A nanobody against an archaeal eL8/eL30/eS12/Gadd45 domain protein

The target was an archaeal protein containing a ribosomal protein eL8/eL30/eS12/Gadd45 domain, and the sequence used may be just one domain of it.

Target: MEAKTETVAKIKKLIEDEKIVLGTNVTLKELKKGNLSKVYLSSNVPASVKEDIEHYAKIADVEVVVTQLTNEDFGVICKKSFLISVSGQKK

Starting nanobody: QVQLQESGGGLVQPGGSLRLSCAASGTNIGKSVLGWYRQAPGKERELVASIFLRGGTDYAESVEGRFTISRDNVKNTLYLQMNSLKPEDTAMYYCRDFVSDSWGQGTQVTVSS

Backbone model:
């Protein structure tokens, strides 16, 4: 199965439910701890960041979804003044 | 301060077309992420189309190829062109600004055979 499944609505619901972590470093930390059920990547995520996330997500058996959201789109829908390339869904 | 007002709904026969409009004030739709939701009786509100900062779009599988989201930054208005309408498309349609988390009041679309 290779479906890319993301929508703005799903991410906004995670934000509203406080079930999301934002940013590459925080997401990697929580992923290594086994605290995430899914990781979302911006459409323009740097290749090195994507490789890191995919490596640890495979170890943790966590799905990685490449979204149609750019890091700018993520930033604005999360109401942040910075760009967001990686976010994670909490278990 | 953000206000969204939908219009353009109505009664249409299957196979017909409608264009919905969402006039915005208090926000610049050219610098926002926007979408159209619909809610059929007895169902949860579902996102059917979205448009991103740089103009990319996404659609629910159920409307792909039939619906087109667009915006006019001069008129500050979001659109949903709905073609090949089916009875299953009957719903209240809402626009949403995902940056401000604002919703419109909705416009009814009824597709009746």

The site was largely helical, with target K4, T5, V8, A9, K12 and E16 on one side and E72, D73, V76 and I77 on the other. Loop residues, including L69, T70 and K79, bordered it. Numbering runs sequentially along each chain rather than following an antibody scheme.

All structures and binding outcomes described here came from computation, not measurement. Each step mutated the template, meaning the best nanobody so far, and was compared with it.

Step 1. D101P, in CDR3, was predicted to destabilize the complex severely. The aspartate had formed salt bridges with target K12 and K79, despite lying near the like charge of target E16. Proline removes that charge and constrains the backbone, and either could explain why the variant could not be placed reliably.

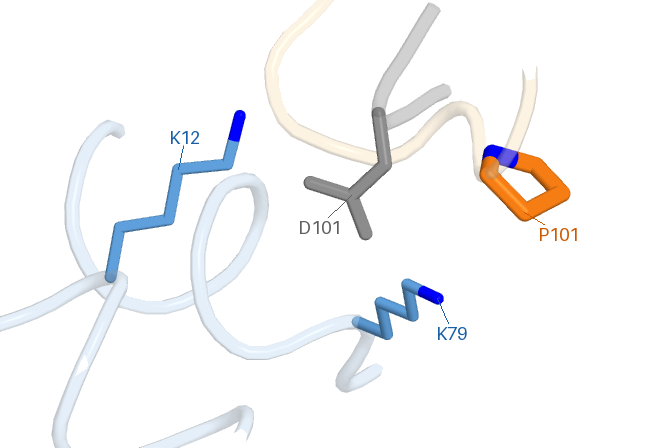
D101P near target K12 and K79, with the old side chain in gray, the new one in orange and target residues in blue. Dashes in these pictures mark polar contacts in a single prediction; the text goes by what most predictions agree on, which may be fewer bonds.

Step 2. D101E was also predicted to bind far worse, and gave no dependable model of the complex. Glutamate keeps the charge but carries it one methylene farther out. Pairing with the two target lysines therefore seemed to depend on reach as well as charge.

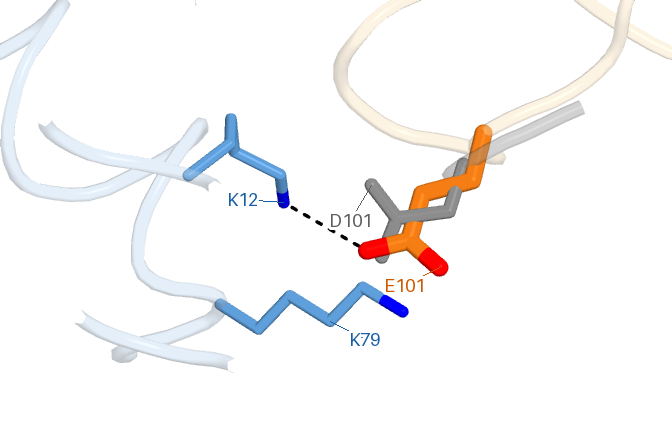
D101E with target K12 and K79.

Step 3. S32T in CDR1, S50G in CDR2 and V99H in CDR3 were together predicted to boost binding, and became the template. Valine 99 had simply rested on target V76, whereas histidine also hydrogen-bonded to that residue's backbone and lay against target K79. Binder T32 grazed V76, which the serine had not steadily reached, and position 50 traded a faint touch on target V8 for one on T5.

The neighbors shifted too: binder V33, L47 and F52 gained contact with target V76, V8 and K4, respectively, while binder L53 and D58 lost their packing against target D73 and Q68. The histidine offered an attractive explanation, but the credit could not be divided among the three mutations.

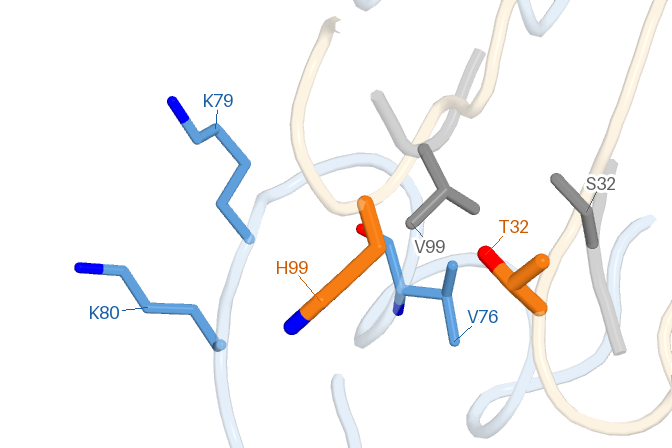
V99H and S32T with target V76, K79 and K80.

Step 4. R54G and Y59S in CDR2, combined with H99D, were far inferior by the score. Glycine gave up the arginine's salt bridge to target E72, and aspartate lost the histidine's hydrogen bond, only skimming target V76 and K79. Serine 59 stayed peripheral, near target A3 and T5. Binder L53 regained packing against target D73, but binder D58 lost the hydrogen bonds and packing it had by then established with target T5. Any of these losses could have contributed.

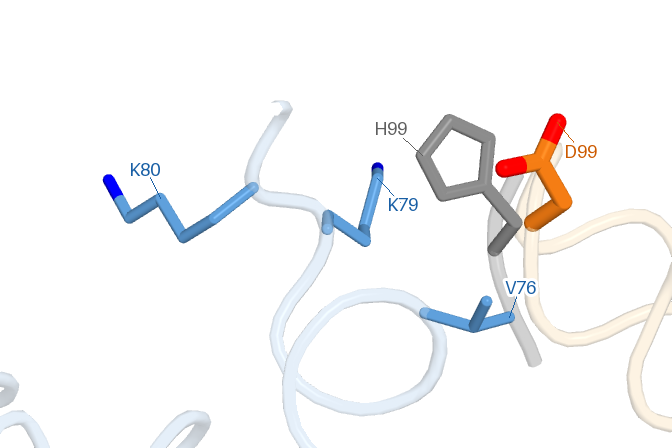
H99D with target V76, K79 and K80.

Step 5. F98L, in CDR3, was predicted to stabilize the complex and was carried forward. Leucine still lay against target V8 and K12 and kept the hydrogen bond from its own backbone to K12, but no longer reached target I77. Since the prediction improved with less contact, the smaller, more flexible side chain may simply have fitted better.

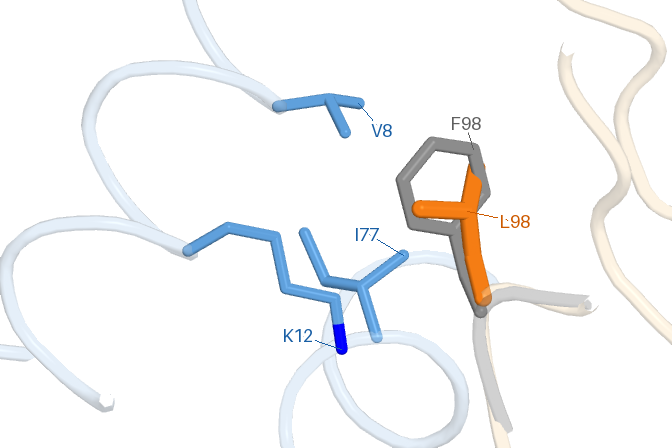
F98L with target V8, K12 and I77.

Step 6. D101T was predicted to diminish binding sharply, and no trustworthy pose emerged. Threonine is short and polar like aspartate, but being neutral it cannot replace the salt bridges to target K12 and K79. Compactness alone was apparently insufficient.

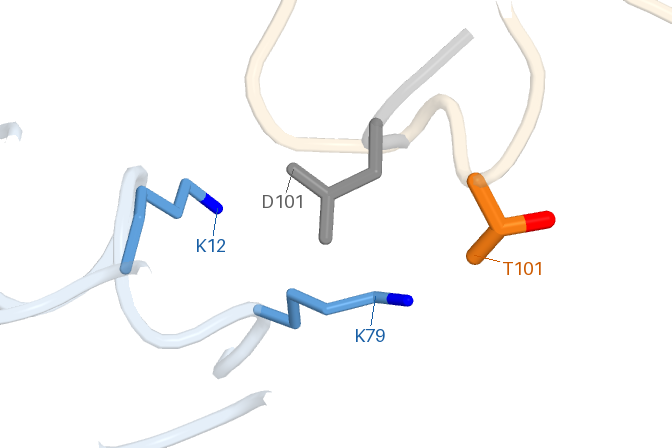
D101T laid onto the earlier design's pose, with target K12 and K79.

Step 7. With H99T, the nanobody was predicted to bind much worse. Threonine remained against target V76 but lost both the hydrogen bond to its backbone and the contact with target K79. Its hydroxyl was probably held too close to the main chain to stand in for a histidine ring nitrogen.

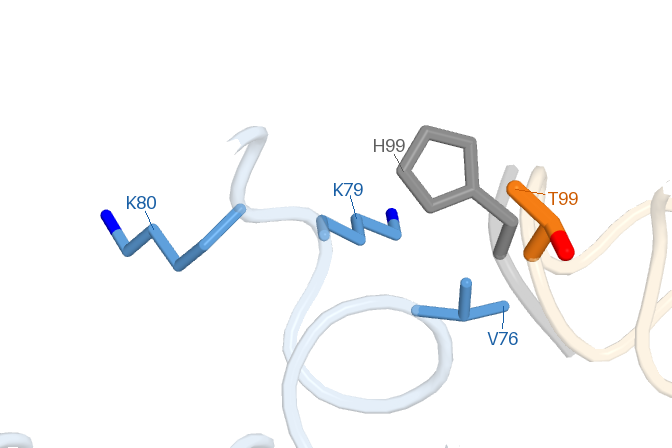
H99T with target V76, K79 and K80.

Step 8. D58E, in CDR2, was predicted to destabilize the complex greatly. The aspartate had nestled against target K4 and T5, hydrogen-bonding to both backbones and to the T5 side chain. This resembled the way a short carboxylate caps the start of a helix. Glutamate presumably overshot that geometry, although its model was too uncertain to show how.

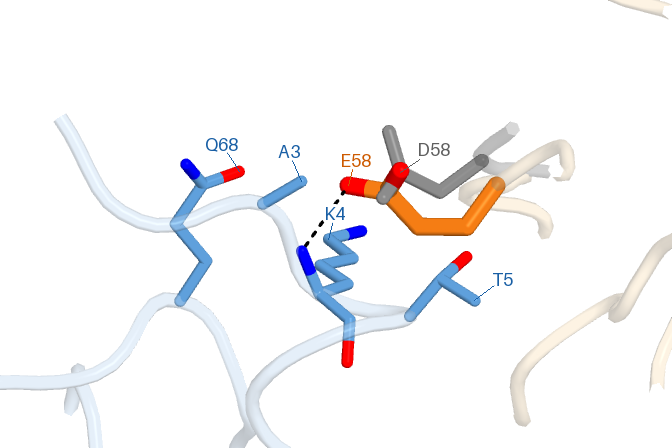
D58E with target A3, K4, T5 and Q68.

Step 9. F52K, also in CDR2, was far inferior by the score and left the binding mode unresolved. The phenyl ring had spanned both sides of the site, touching target K4, V8, L69 and D73. Lysine might in principle pair with D73, but it likely filled this space poorly and put a charge against the nonpolar V8 and L69.

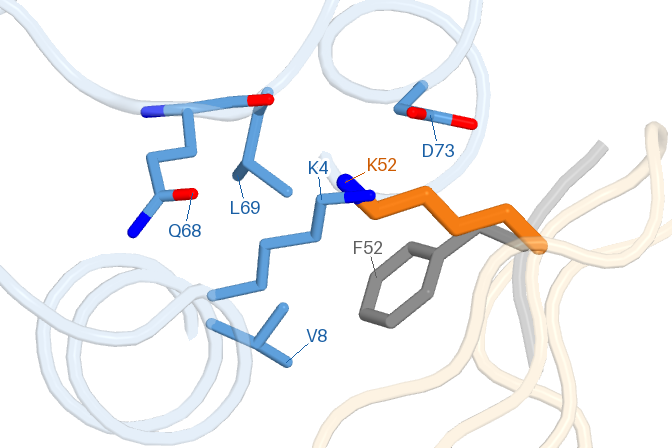
F52K laid onto the earlier design's pose, with target K4, V8, Q68, L69 and D73.

Step 10. Y59E was predicted to bind better and joined the template. Tyrosine and glutamate both only brushed target T5, so the contacts did not explain the gain. Added negative charge may have suited the lysine-rich target helix, but no new salt bridge appeared.

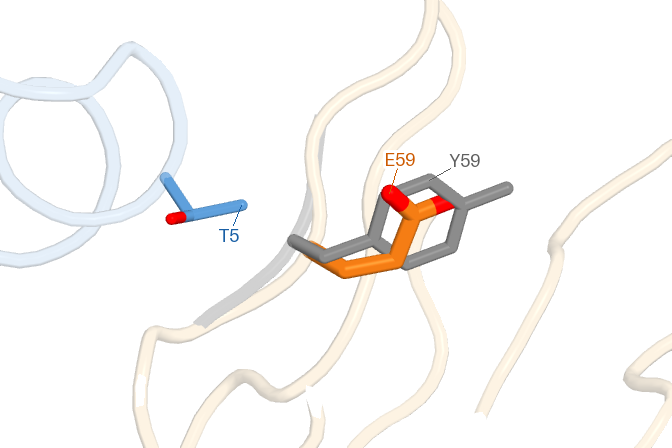
Y59E with target T5.

Step 11. L53Y and D58N in CDR2, with S100A in CDR3, were predicted to diminish binding heavily, and yielded no reliable pose. Tyrosine added bulk where leucine had fitted against target E72 and V76. Asparagine removed the charge from the hydrogen-bonding site at target K4 and T5, and alanine removed a hydroxyl from a residue that scarcely met target K79. The first two looked the likelier causes, but none was tested alone.

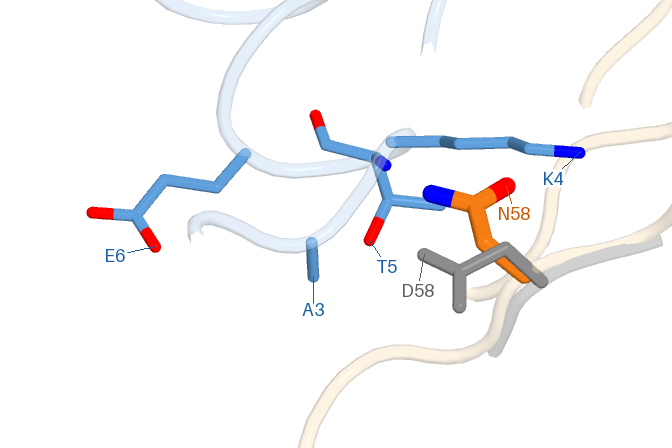
D58N laid onto the earlier design's pose, with target A3, K4, T5 and E6.

Step 12. E59D left predicted binding essentially unchanged, and the template kept its glutamate. Aspartate made the same glancing contact with target T5, though neighboring binder D58 lost its hydrogen bond to the T5 side chain. Either acid seemed acceptable at this peripheral position.

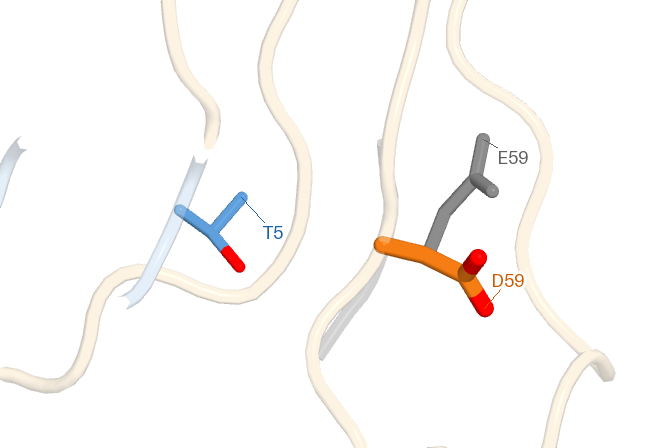
E59D with target T5.

Step 13. H99I was predicted to bind far worse, with no well-defined placement on the target. Isoleucine could offer nonpolar surface to target V76, but its side chain cannot hydrogen-bond to that backbone. Taken with the threonine result, this suggested that histidine served through both its reach and its polar ring.

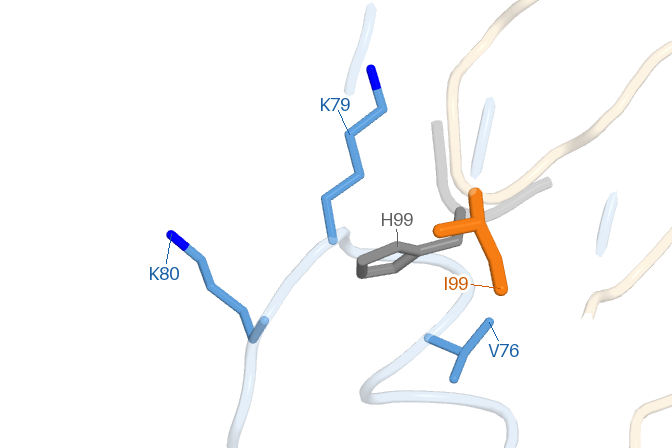
H99I with target V76, K79 and K80.

Step 14. The reversion L98F was inferior by the score. Phenylalanine still contacted target V8 and K12, but its backbone hydrogen bond to K12 was lost. Binder H99 also lost its hydrogen bond and packing at target V76, and binder V33 let go of target I77. The larger ring appeared to unsettle its neighbors, in agreement with step 5.

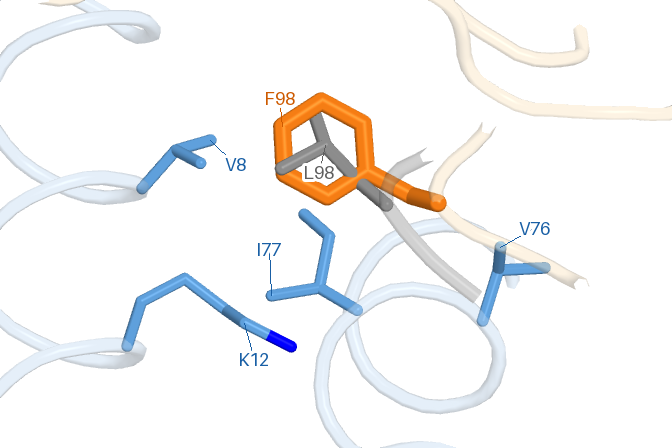
L98F with target V8, K12, V76 and I77.

Step 15. L53K was predicted to destabilize the complex markedly, and the variant found no convincing pose. Leucine had lain against target E72 and V76, with its backbone hydrogen-bonded to target D73. The nearby acids might seem to invite a lysine, but the branched nonpolar shape was probably worth more than an extra charge.

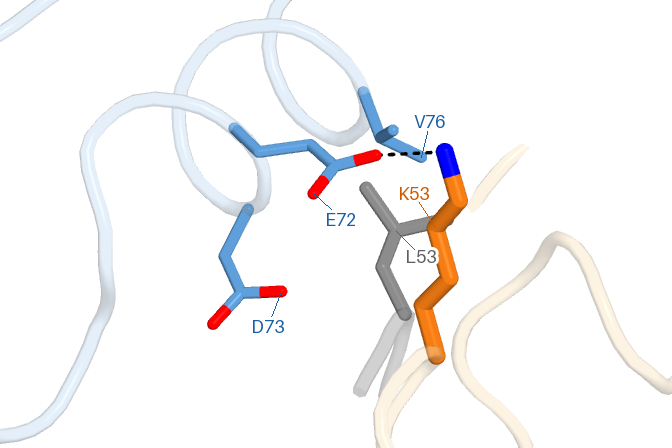
L53K with target E72, D73 and V76.

Step 16. R96W, in CDR3, was predicted to diminish binding greatly. The arginine had formed a salt bridge with target E16 in the starting design, but in this template it only skirted K12 and E16. Tryptophan settled against target K12, while binder V33 lost contact with target I77. These modest changes did not fully account for the drop; crowding or the loss of positive charge near E16 may have contributed.

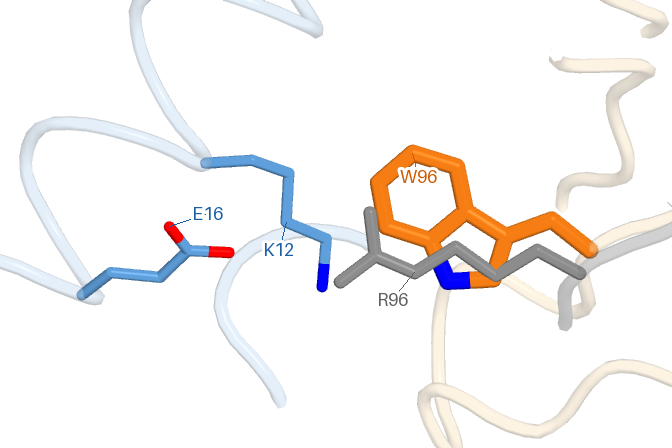
R96W with target K12 and E16.

Step 17. S100P was far inferior by the score, and its complex could not be modelled with confidence. The serine had hardly touched target K79, so lost contact was an unlikely cause. More plausibly, proline distorted the backbone between binder H99 and D101, both of which engaged the target.

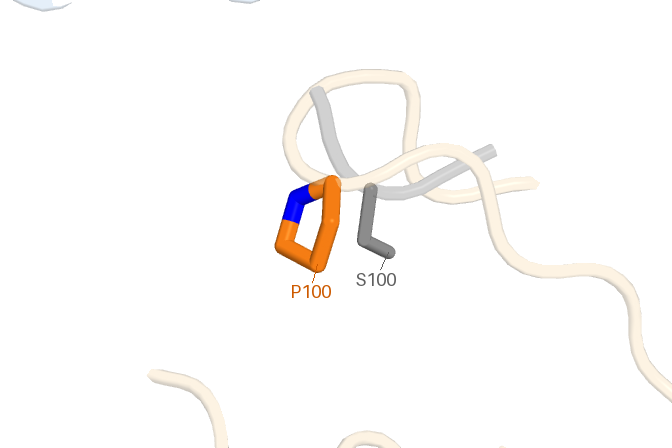
S100P laid onto the earlier design's pose, with no target residue close enough to be drawn.

Step 18. With D101S, the design was predicted to bind much worse. A hydrogen bond to target K12 replaced the salt bridges to K12 and K79, and binder L98 lost its packing against K12. Together with the proline, glutamate and threonine variants, this pointed to a need for both negative charge and short length.

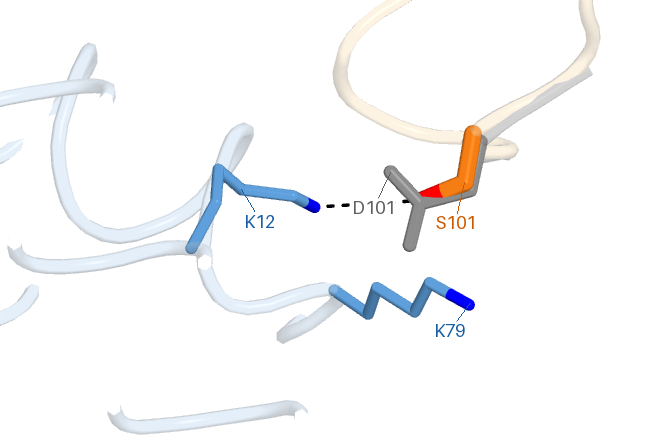
D101S with target K12 and K79.

Step 19. T32Y, L98Y and H99D were jointly predicted to destabilize the complex severely, leaving no credible pose. Tyrosine 32 added bulk at a light contact with target V76, and tyrosine 98 put a ring back where leucine had fitted against target V8 and K12. Aspartate removed the histidine that bonded to the V76 backbone. The latter two echoed earlier setbacks, but their individual effects could not be separated.

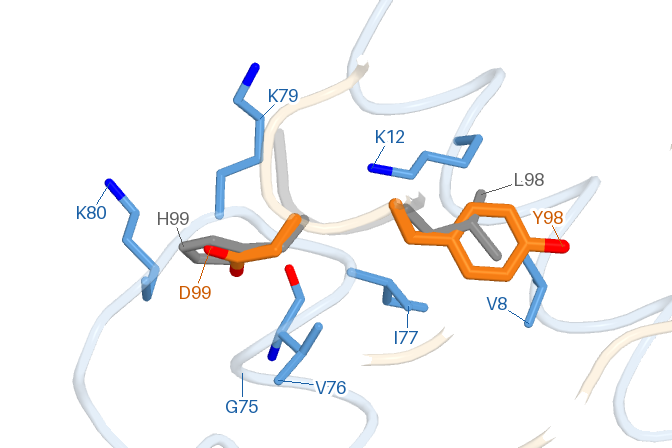
L98Y and H99D laid onto the earlier design's pose, with target V8, K12, G75, V76, I77, K79 and K80.

The best design overall was the template from step 10, carrying S32T, S50G, Y59E, F98L and V99H. It was predicted to bind far better than the starting nanobody, and its interface was modelled with confidence.

Final nanobody: QVQLQESGGGLVQPGGSLRLSCAASGTNIGKTVLGWYRQAPGKERELVAGIFLRGGTDEAESVEGRFTISRDNVKNTLYLQMNSLKPEDTAMYYCRDLHSDSWGQGTQVTVSS

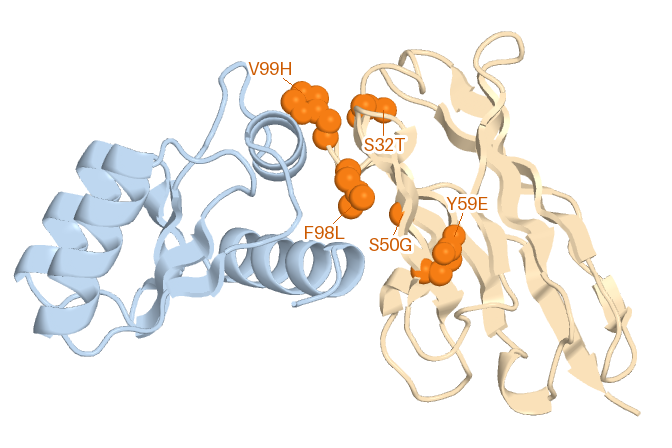
The whole final complex, with the target in pale blue, the binder in pale orange and side chains that differ from the start as orange spheres.

For this target, the predictions favored well-fitted nonpolar side chains surrounded by precisely placed polar ones. Binder F52 supplied a ring against target V8 and L69, L53 a branched chain against V76, and L98 a leucine, preferred over phenylalanine, against V8 and K12. Binder V33 and framework L47 completed this surface, though neither was mutated.

Around it, the predictions favored aspartate at binder position 101 to pair with target K12 and K79, aspartate at 58 for the backbone of target K4 and T5, and histidine at 99 for the backbone of target V76. Binder R54 paired with target E72, but its value was never isolated. Either acid suited position 59.

The changes to avoid, by the same predictions, were lengthening either key aspartate, neutralizing D101, putting lysine at 52 or 53, replacing H99 with threonine or isoleucine, adding aromatic bulk at 96 or 98, and introducing proline at 100 or 101.